# Nanobody substitutions at a helical surface of RNA-binding protein 25

The nanobody covered a largely helical surface of RNA-binding protein 25, where aliphatic and aromatic side chains lay among charged ones, many of them lysine or arginine. All structures and binding outcomes here were predicted by computer, not measured.

Target sequence: MGHHHHHHMKRKHIKSLIEKIPTAKPELFAYPLDWSIVDSILMERRIRPWINKKIIEYIGEEEATLVDFVCSKVMAHSSPQSILDDVAMVLDEEAEVFIVKMWRLLIYETEAKKIGLVK

Starting nanobody: QVQLVESGGGLVQVGGSLRLSCVVSGSSNDDHDKGWYRQAPGKRREMVADIYNYIIIDYAGSVKGRFTISRDNAKKTSYLQMNNVKPEDTGVYYCRLSYGGEYWGQGTQVTVSS

The predicted pose of the binder on its target:
């Protein structure tokens, strides 16, 4: 199986997947996320690096306690609205954009893993 | 070896436009996250625009509505379209890749003149 041929098929599947992910908050937060795929490996390799980057951008420095809090809420299967409400106490008006994007990322990574686009 | 080469920098008038390009070579994976950062004299390097996992596009607040990041994976190139530039946009612009590791270009100078 050719390395370049595999990448072409992967990119077609990625585009199809992205088109299926809701963009509006109500539909996005209601999406049936496959929690069975959200494990510590996915979180450490895919989700946590992005959370850490965004929190540094918002606060101006690393804040591991807040990063750990958000990650733990995701691992506890907390609703996205619940996480948003908690994070808003620290991030104020940036919280909604942060959680909306985090939820899009969670959906992408779980759906991509289900169809074999990622390990 | 992964190498990043920025181009398209130079002198631009206030209110003008400029397009930066970053060509990636030596990568076996075209799924890299891509970004643009900048550094003004005497300041720390800051994020300007970033594409993460194909679905998240972030901009610094100071450039929202004026700059647009895009990618052409067939050409292994990322772009930063800079419109309505301001004096505070002056600096060295660095292309960034991230996937398992972090890679930077050498930078391209952008100078906004009044």
């Amino acid at each position: 199986m050719g390395h370049h041929h595999h990448h072409h098929m992967k990119r077609k599947h990625i585009k199809s997947l992205i088109e299926k992910i809701p963009t509006a908050k109500p539909e996005l937060f209601a999406y049936p996320l496959d929690w069975s795929i959200v494990d510590s490996i996915l979180m450490e390799r895919r989700i946590r690096p992005w959370i850490n980057k965004k929190i540094i951008e918002y606060i101006g420095e690393e804040e591991a306690t807040l990063v750990d809090f958000v990650c733990s809420k995701v691992m506890a299967h907390s609703s996205p609205q619940s996480i948003l409400d908690d994070v808003a106490m620290v991030l104020d008006e940036e919280a909604e954009v942060f959680i909306v994007k985090m939820w899009r990322l969670l959906i992408y990574e779980t759906e991509a893993k289900k169809i074999g686009l990622v390990k | 070896q992964v190498q990043l080469v920025e181009s398209g920098g130079g002198l631009v008038q206030v209110g003008g436009s400029l397009r930066l390009s970053c060509v990636v070579s030596g990568s076996s994976n075209d799924d890299h996250d891509k970004g643009w950062y900048r550094q003004a004299p005497g300041k720390r390097r800051e994020m300007v625009a970033d594409i993460y996992n194909y679905i998240i596009i972030d901009y610094a607040g100071s450039v929202k509505g004026r700059f647009t990041i895009s990618r052409d994976n067939a050409k292994k190139t990322s772009y930063l379209q800079m419109n309505n530039v301001k004096p505070e946009d002056t600096g060295v612009y660095y292309c960034r890749l991230s996937y398992g590791g972090e890679y930077w270009g050498q930078g391209t100078q952008v100078t906004v003149s009044s």

Numbering is sequential along each chain and follows no antibody scheme. Each mutant was made from, and compared with, the working design, meaning the best one so far.

1. Ile56→Lys, compared with the starting design, was predicted to reduce affinity for the target. In the binder's CDR2 loop, Ile56 had rested against target Trp50, Lys101 and Leu105, and the mutant could not be placed reliably. A positive charge probably suited neither the hydrophobic neighbours nor the nearby lysine.

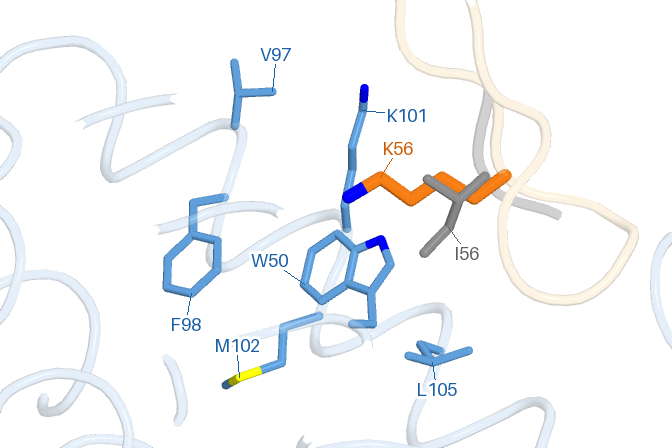
Ile56→Lys overlaid on the earlier pose, with the old side chain gray, the new one orange and target residues, including Trp50, Lys101 and Leu105, blue. These views use one predicted model apiece and draw its polar contacts as dashes; the description keeps to bonds found in a majority of the models.

2. For Ile55→Phe, predicted affinity was lower than the working design's. This CDR2 isoleucine had nestled among target Ile18, Arg104, Leu105 and Tyr108. No dependable binding arrangement emerged with phenylalanine, whose ring, although hydrophobic, may have been the wrong shape for the site.

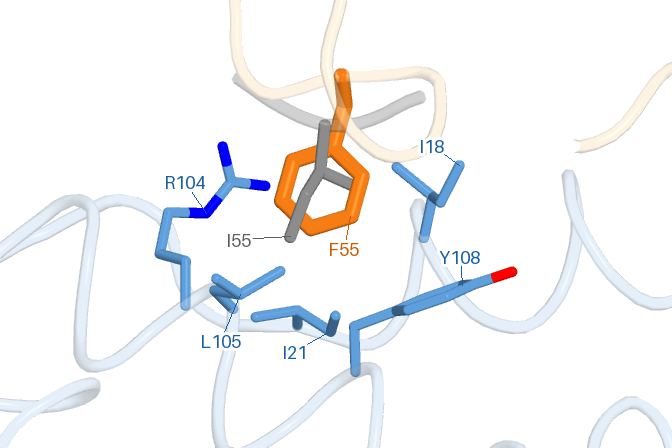
Ile55→Phe among target Ile18, Arg104, Leu105 and Tyr108.

3. Asp50→Asn brought a loss in computed affinity. Binder Asp50, in CDR2, had formed a salt bridge with target Lys53, and the mutant's position was uncertain. Asparagine is similar in size but neutral, which suggested that the negative charge mattered.

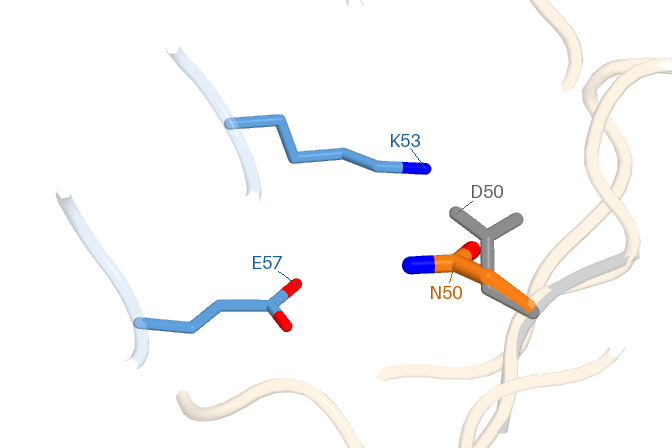
Asp50→Asn on the earlier pose, near target Lys53 and Glu57.

4. Ile55→Leu was predicted to weaken binding. The binder's fit against target Ile18, Arg104, Leu105 and Tyr108 gave way to a poorly defined complex. Since leucine is an isomer of isoleucine, this site appeared sensitive to shape even at constant volume.

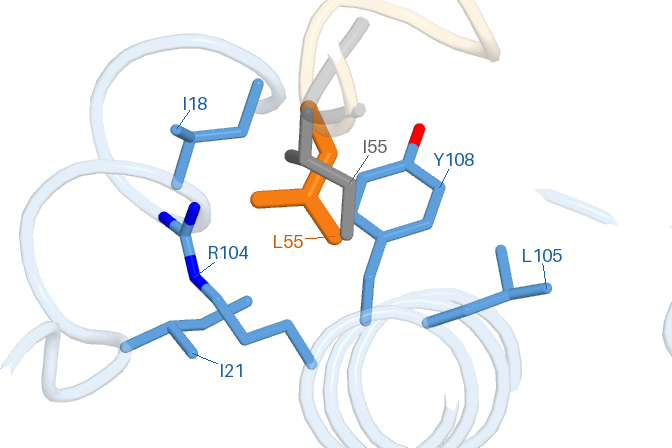
Ile55→Leu beside target Ile18, Ile21, Leu105 and Tyr108.

5. With Tyr52→Lys, modelled affinity fell below that of the working design. Tyr52 in CDR2 had hydrogen-bonded to the backbone of target Arg46 and lain against Trp50 and Leu105. The mutant had no convincing placement, perhaps because a flexible, charged chain could not replace the ring's packing surface.

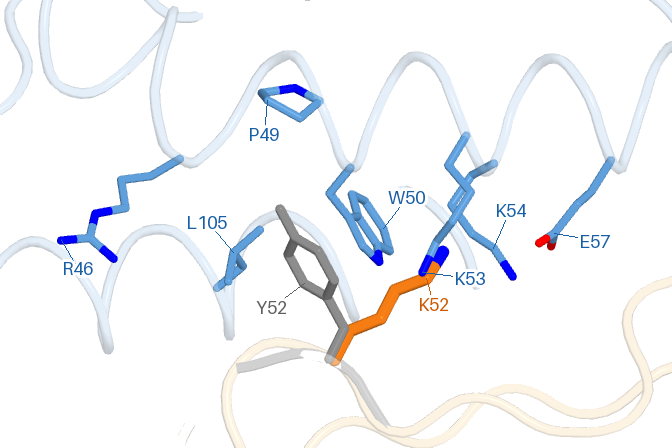
Tyr52→Lys on the earlier pose, with target Arg46, Trp50 and Leu105.

6. Tyr52→Ile + Tyr54→Glu + Tyr99→Arg gave a predicted loss in affinity. Besides removing the Tyr52 ring, it put charges where binder Tyr54 had met target Ile14 and where Tyr99, in CDR3, had grazed target Arg46. The resulting complex was uncertain, and no single substitution could be blamed.

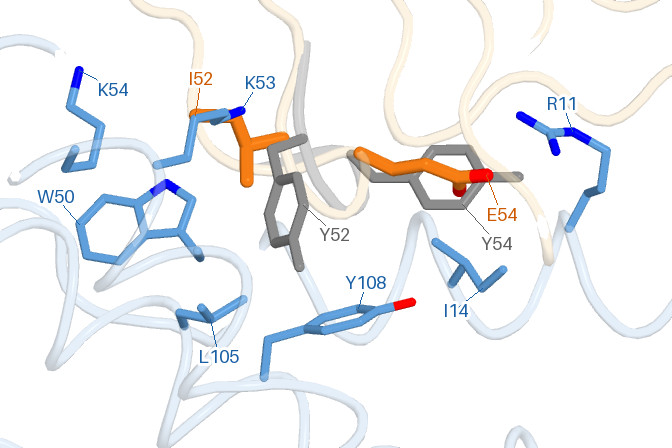
Tyr52→Ile + Tyr54→Glu on the earlier pose, near target Ile14, Trp50 and Leu105.

7. Asn53→Ser was predicted to enhance affinity greatly. Asn53 in CDR2 had touched target Leu105 and hydrogen-bonded to Glu109. Serine gave up the Leu105 contact, kept the Glu109 bond and added a hydrogen bond to target Arg46. Its shorter polar side chain may have fitted more easily between these charged residues. This mutant became the working design.

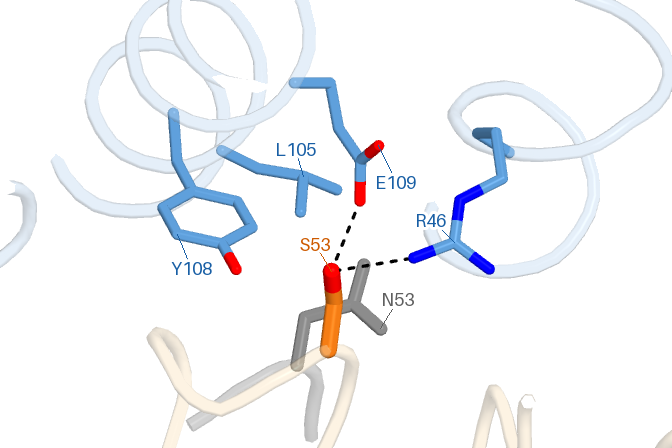
Asn53→Ser with target Arg46, Leu105, Tyr108 and Glu109.

8. For Asp58→Trp, expected affinity was far lower than the working design's. Asp58 in CDR2 had formed salt bridges with target Lys54 and Lys101, despite the like charge of target Glu57 nearby. The mutant could not be positioned with confidence, plausibly because a bulky, neutral ring could not balance those lysines.

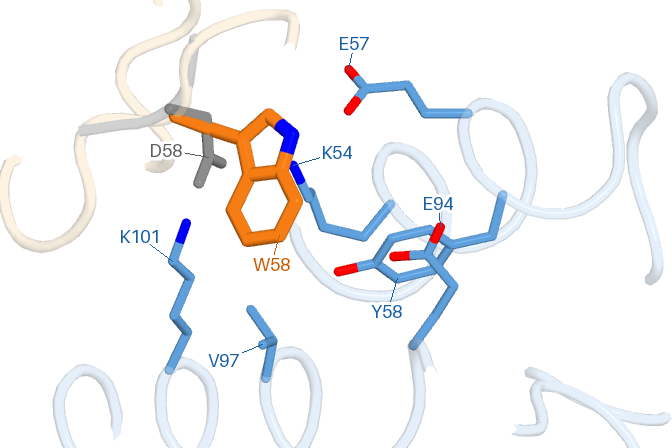
Asp58→Trp on the earlier pose, beside target Lys54, Glu57 and Lys101.

9. Asp50→Trp produced a large loss in computed affinity. The binder's new tryptophan leaned on target Lys53 in place of the salt bridge, and binder Tyr54 gained contact with target Tyr108. The added packing apparently did not make up for the missing charge, consistent with the asparagine result.

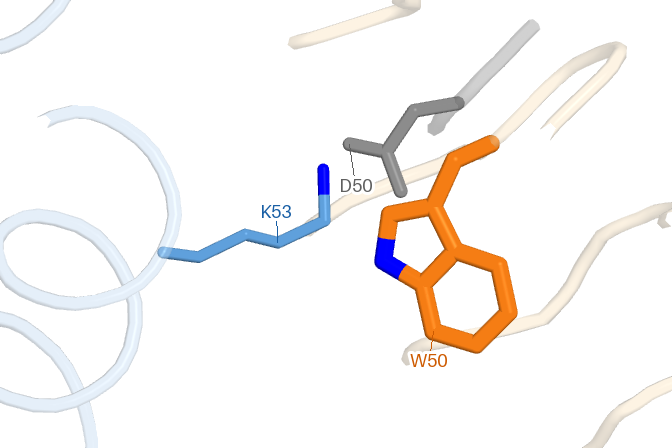
Asp50→Trp next to target Lys53.

10. Ile56→Tyr + Ile57→Tyr + Asp58→Pro was predicted to reduce affinity sharply. Binder Ile57 had only brushed target Lys101, but Ile56 had been packed against the hydrophobic patch and Asp58 paired with lysines. No reliable complex emerged. Crowding, lost charge or proline's backbone constraint could each have contributed.

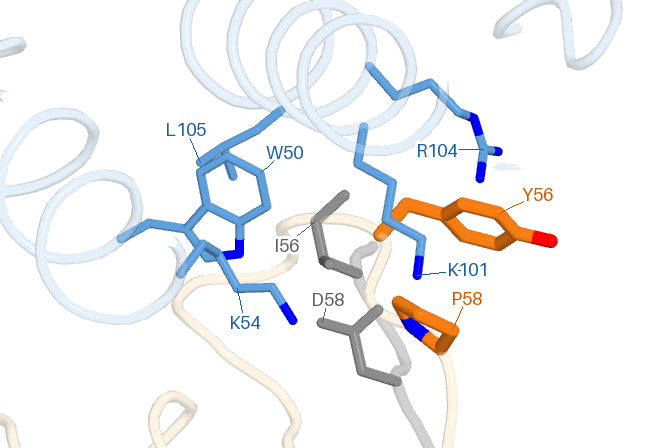
Ile56→Tyr + Asp58→Pro on the earlier pose, with target Trp50, Lys54 and Lys101.

11. With Asp30→Asn, predicted affinity was similar to that of the working design, which was retained. This CDR1 position lost its salt bridge to target Lys10, while binder Ser53 and Tyr54 settled against target Tyr108. Either the bridge contributed little or the new contacts offset its loss.

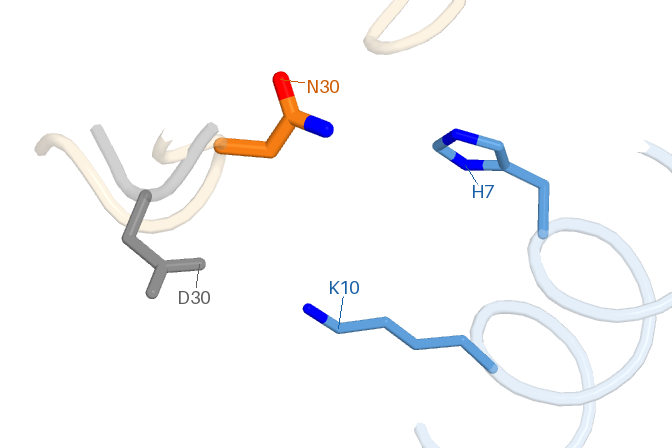
Asp30→Asn near target His7 and Lys10.

12. Asp31→Tyr + Asp58→Glu + Tyr99→Thr yielded a gain in modelled affinity. Binder positions 31 and 99 had no lasting target contact before or after. Glu58 kept the salt bridges to target Lys54 and Lys101 and stayed near Glu57, but lacked aspartate's packing against Lys101. Its longer reach may have helped, although the contacts did not explain the gain and no substitution was tested alone. All three were carried forward.

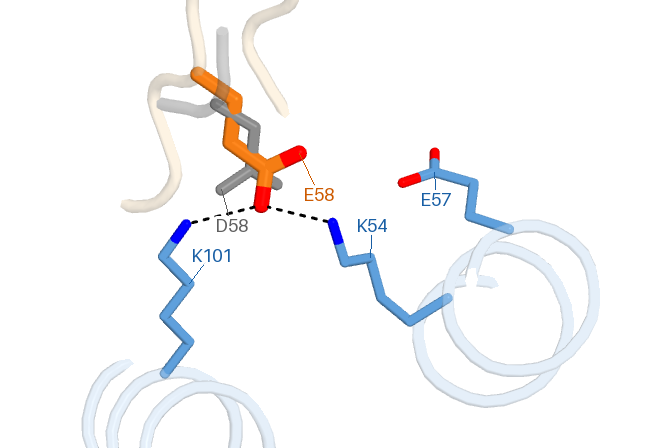
Asp58→Glu among target Lys54, Glu57 and Lys101.

13. Asp50→Pro + Tyr52→Ile + Ser53→Phe was predicted to weaken binding greatly. It removed the groups that had bonded to target Lys53, the Arg46 backbone and Glu109, respectively, and left the binder's placement in doubt. Losing this polar network was a likely cause, though the individual effects could not be separated.

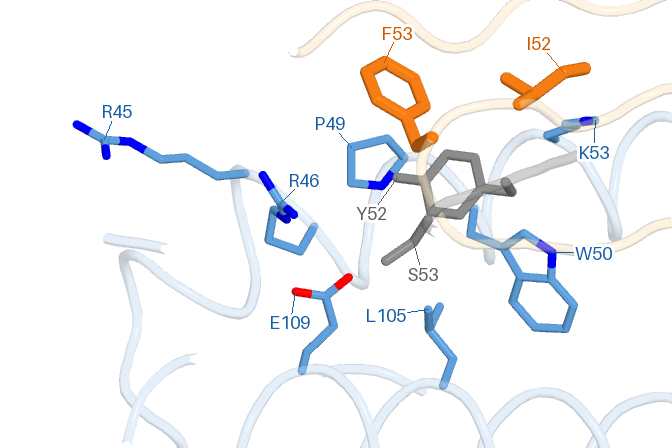
Tyr52→Ile + Ser53→Phe on the earlier pose, near target Arg46, Trp50 and Glu109.

14. For His32→Ser, computed affinity was lower than the working design's. His32 in CDR1 had lain against target Arg46 and hydrogen-bonded to it, whereas serine, probably too short, made no stable contact. Binder Tyr31 took over both interactions and also reached target Val118, but this apparently did not compensate.

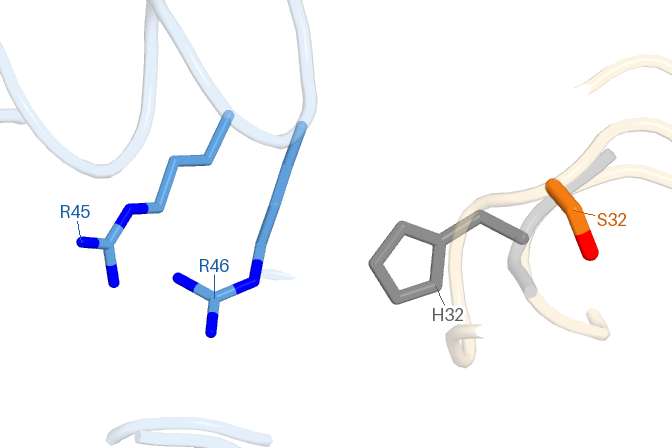
His32→Ser beside target Arg45 and Arg46.

15. Ile55→Val + Ile56→Leu + Glu58→Leu caused a large predicted loss in affinity. It reshaped both binder side chains that had flanked target Leu105 from positions 55 and 56, and removed the acid facing target Lys54 and Lys101. No trustworthy complex was obtained, and altered packing, lost charge or both may have been responsible.

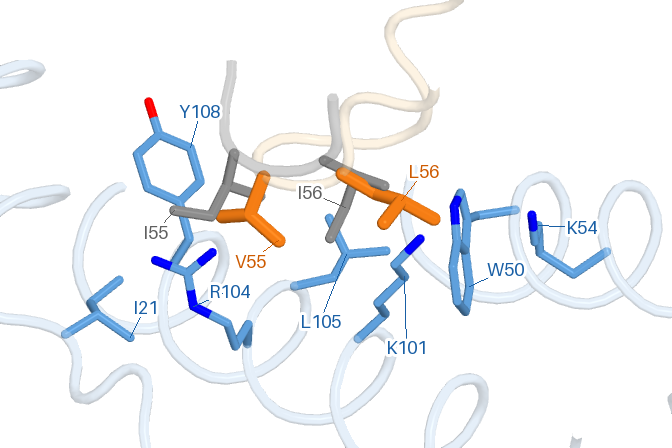
Ile55→Val + Ile56→Leu on the earlier pose, with target Trp50, Leu105 and Tyr108.

16. Gly100→Pro was predicted to enhance affinity over the working design. Neither residue at this CDR3 position held a contact with the target, but neighbouring binder Thr99 now rested on target Pro49. Proline restricts the backbone and may have steadied the loop in a suitable shape. The substitution was kept.

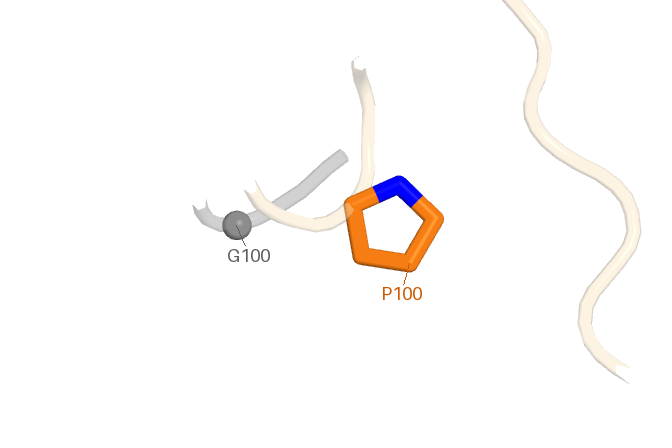
Gly100→Pro, with no target residue close enough to be drawn.

The best design overall carried Asp31→Tyr + Asn53→Ser + Asp58→Glu + Tyr99→Thr + Gly100→Pro. It was predicted to bind far better than the starting nanobody, with a confidently modelled interface.

Final nanobody: QVQLVESGGGLVQVGGSLRLSCVVSGSSNDYHDKGWYRQAPGKRREMVADIYSYIIIEYAGSVKGRFTISRDNAKKTSYLQMNNVKPEDTGVYYCRLSTPGEYWGQGTQVTVSS

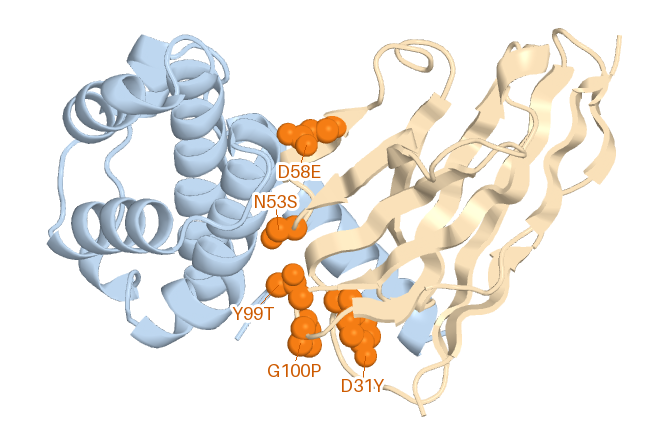
The whole final complex, with the target pale blue, the binder pale orange and side chains that differ from the start as orange spheres.

Taken together, the predictions favored an interface carried by CDR2. Binder Tyr52, Ile55 and Ile56 covered the hydrophobic patch around target Trp50, Leu105 and Tyr108, with binder Tyr54 alongside. Acids were preferred at binder position 50, facing target Lys53, and at 58, facing target Lys54 and Lys101. The models also favored a small hydrogen-bonding serine at 53 opposite target Glu109, histidine at 32 against target Arg46, and proline at 100 in CDR3. They argued against neutral replacements for those acids, lysine at 52 or 56, and reshaping Ile55, even to leucine.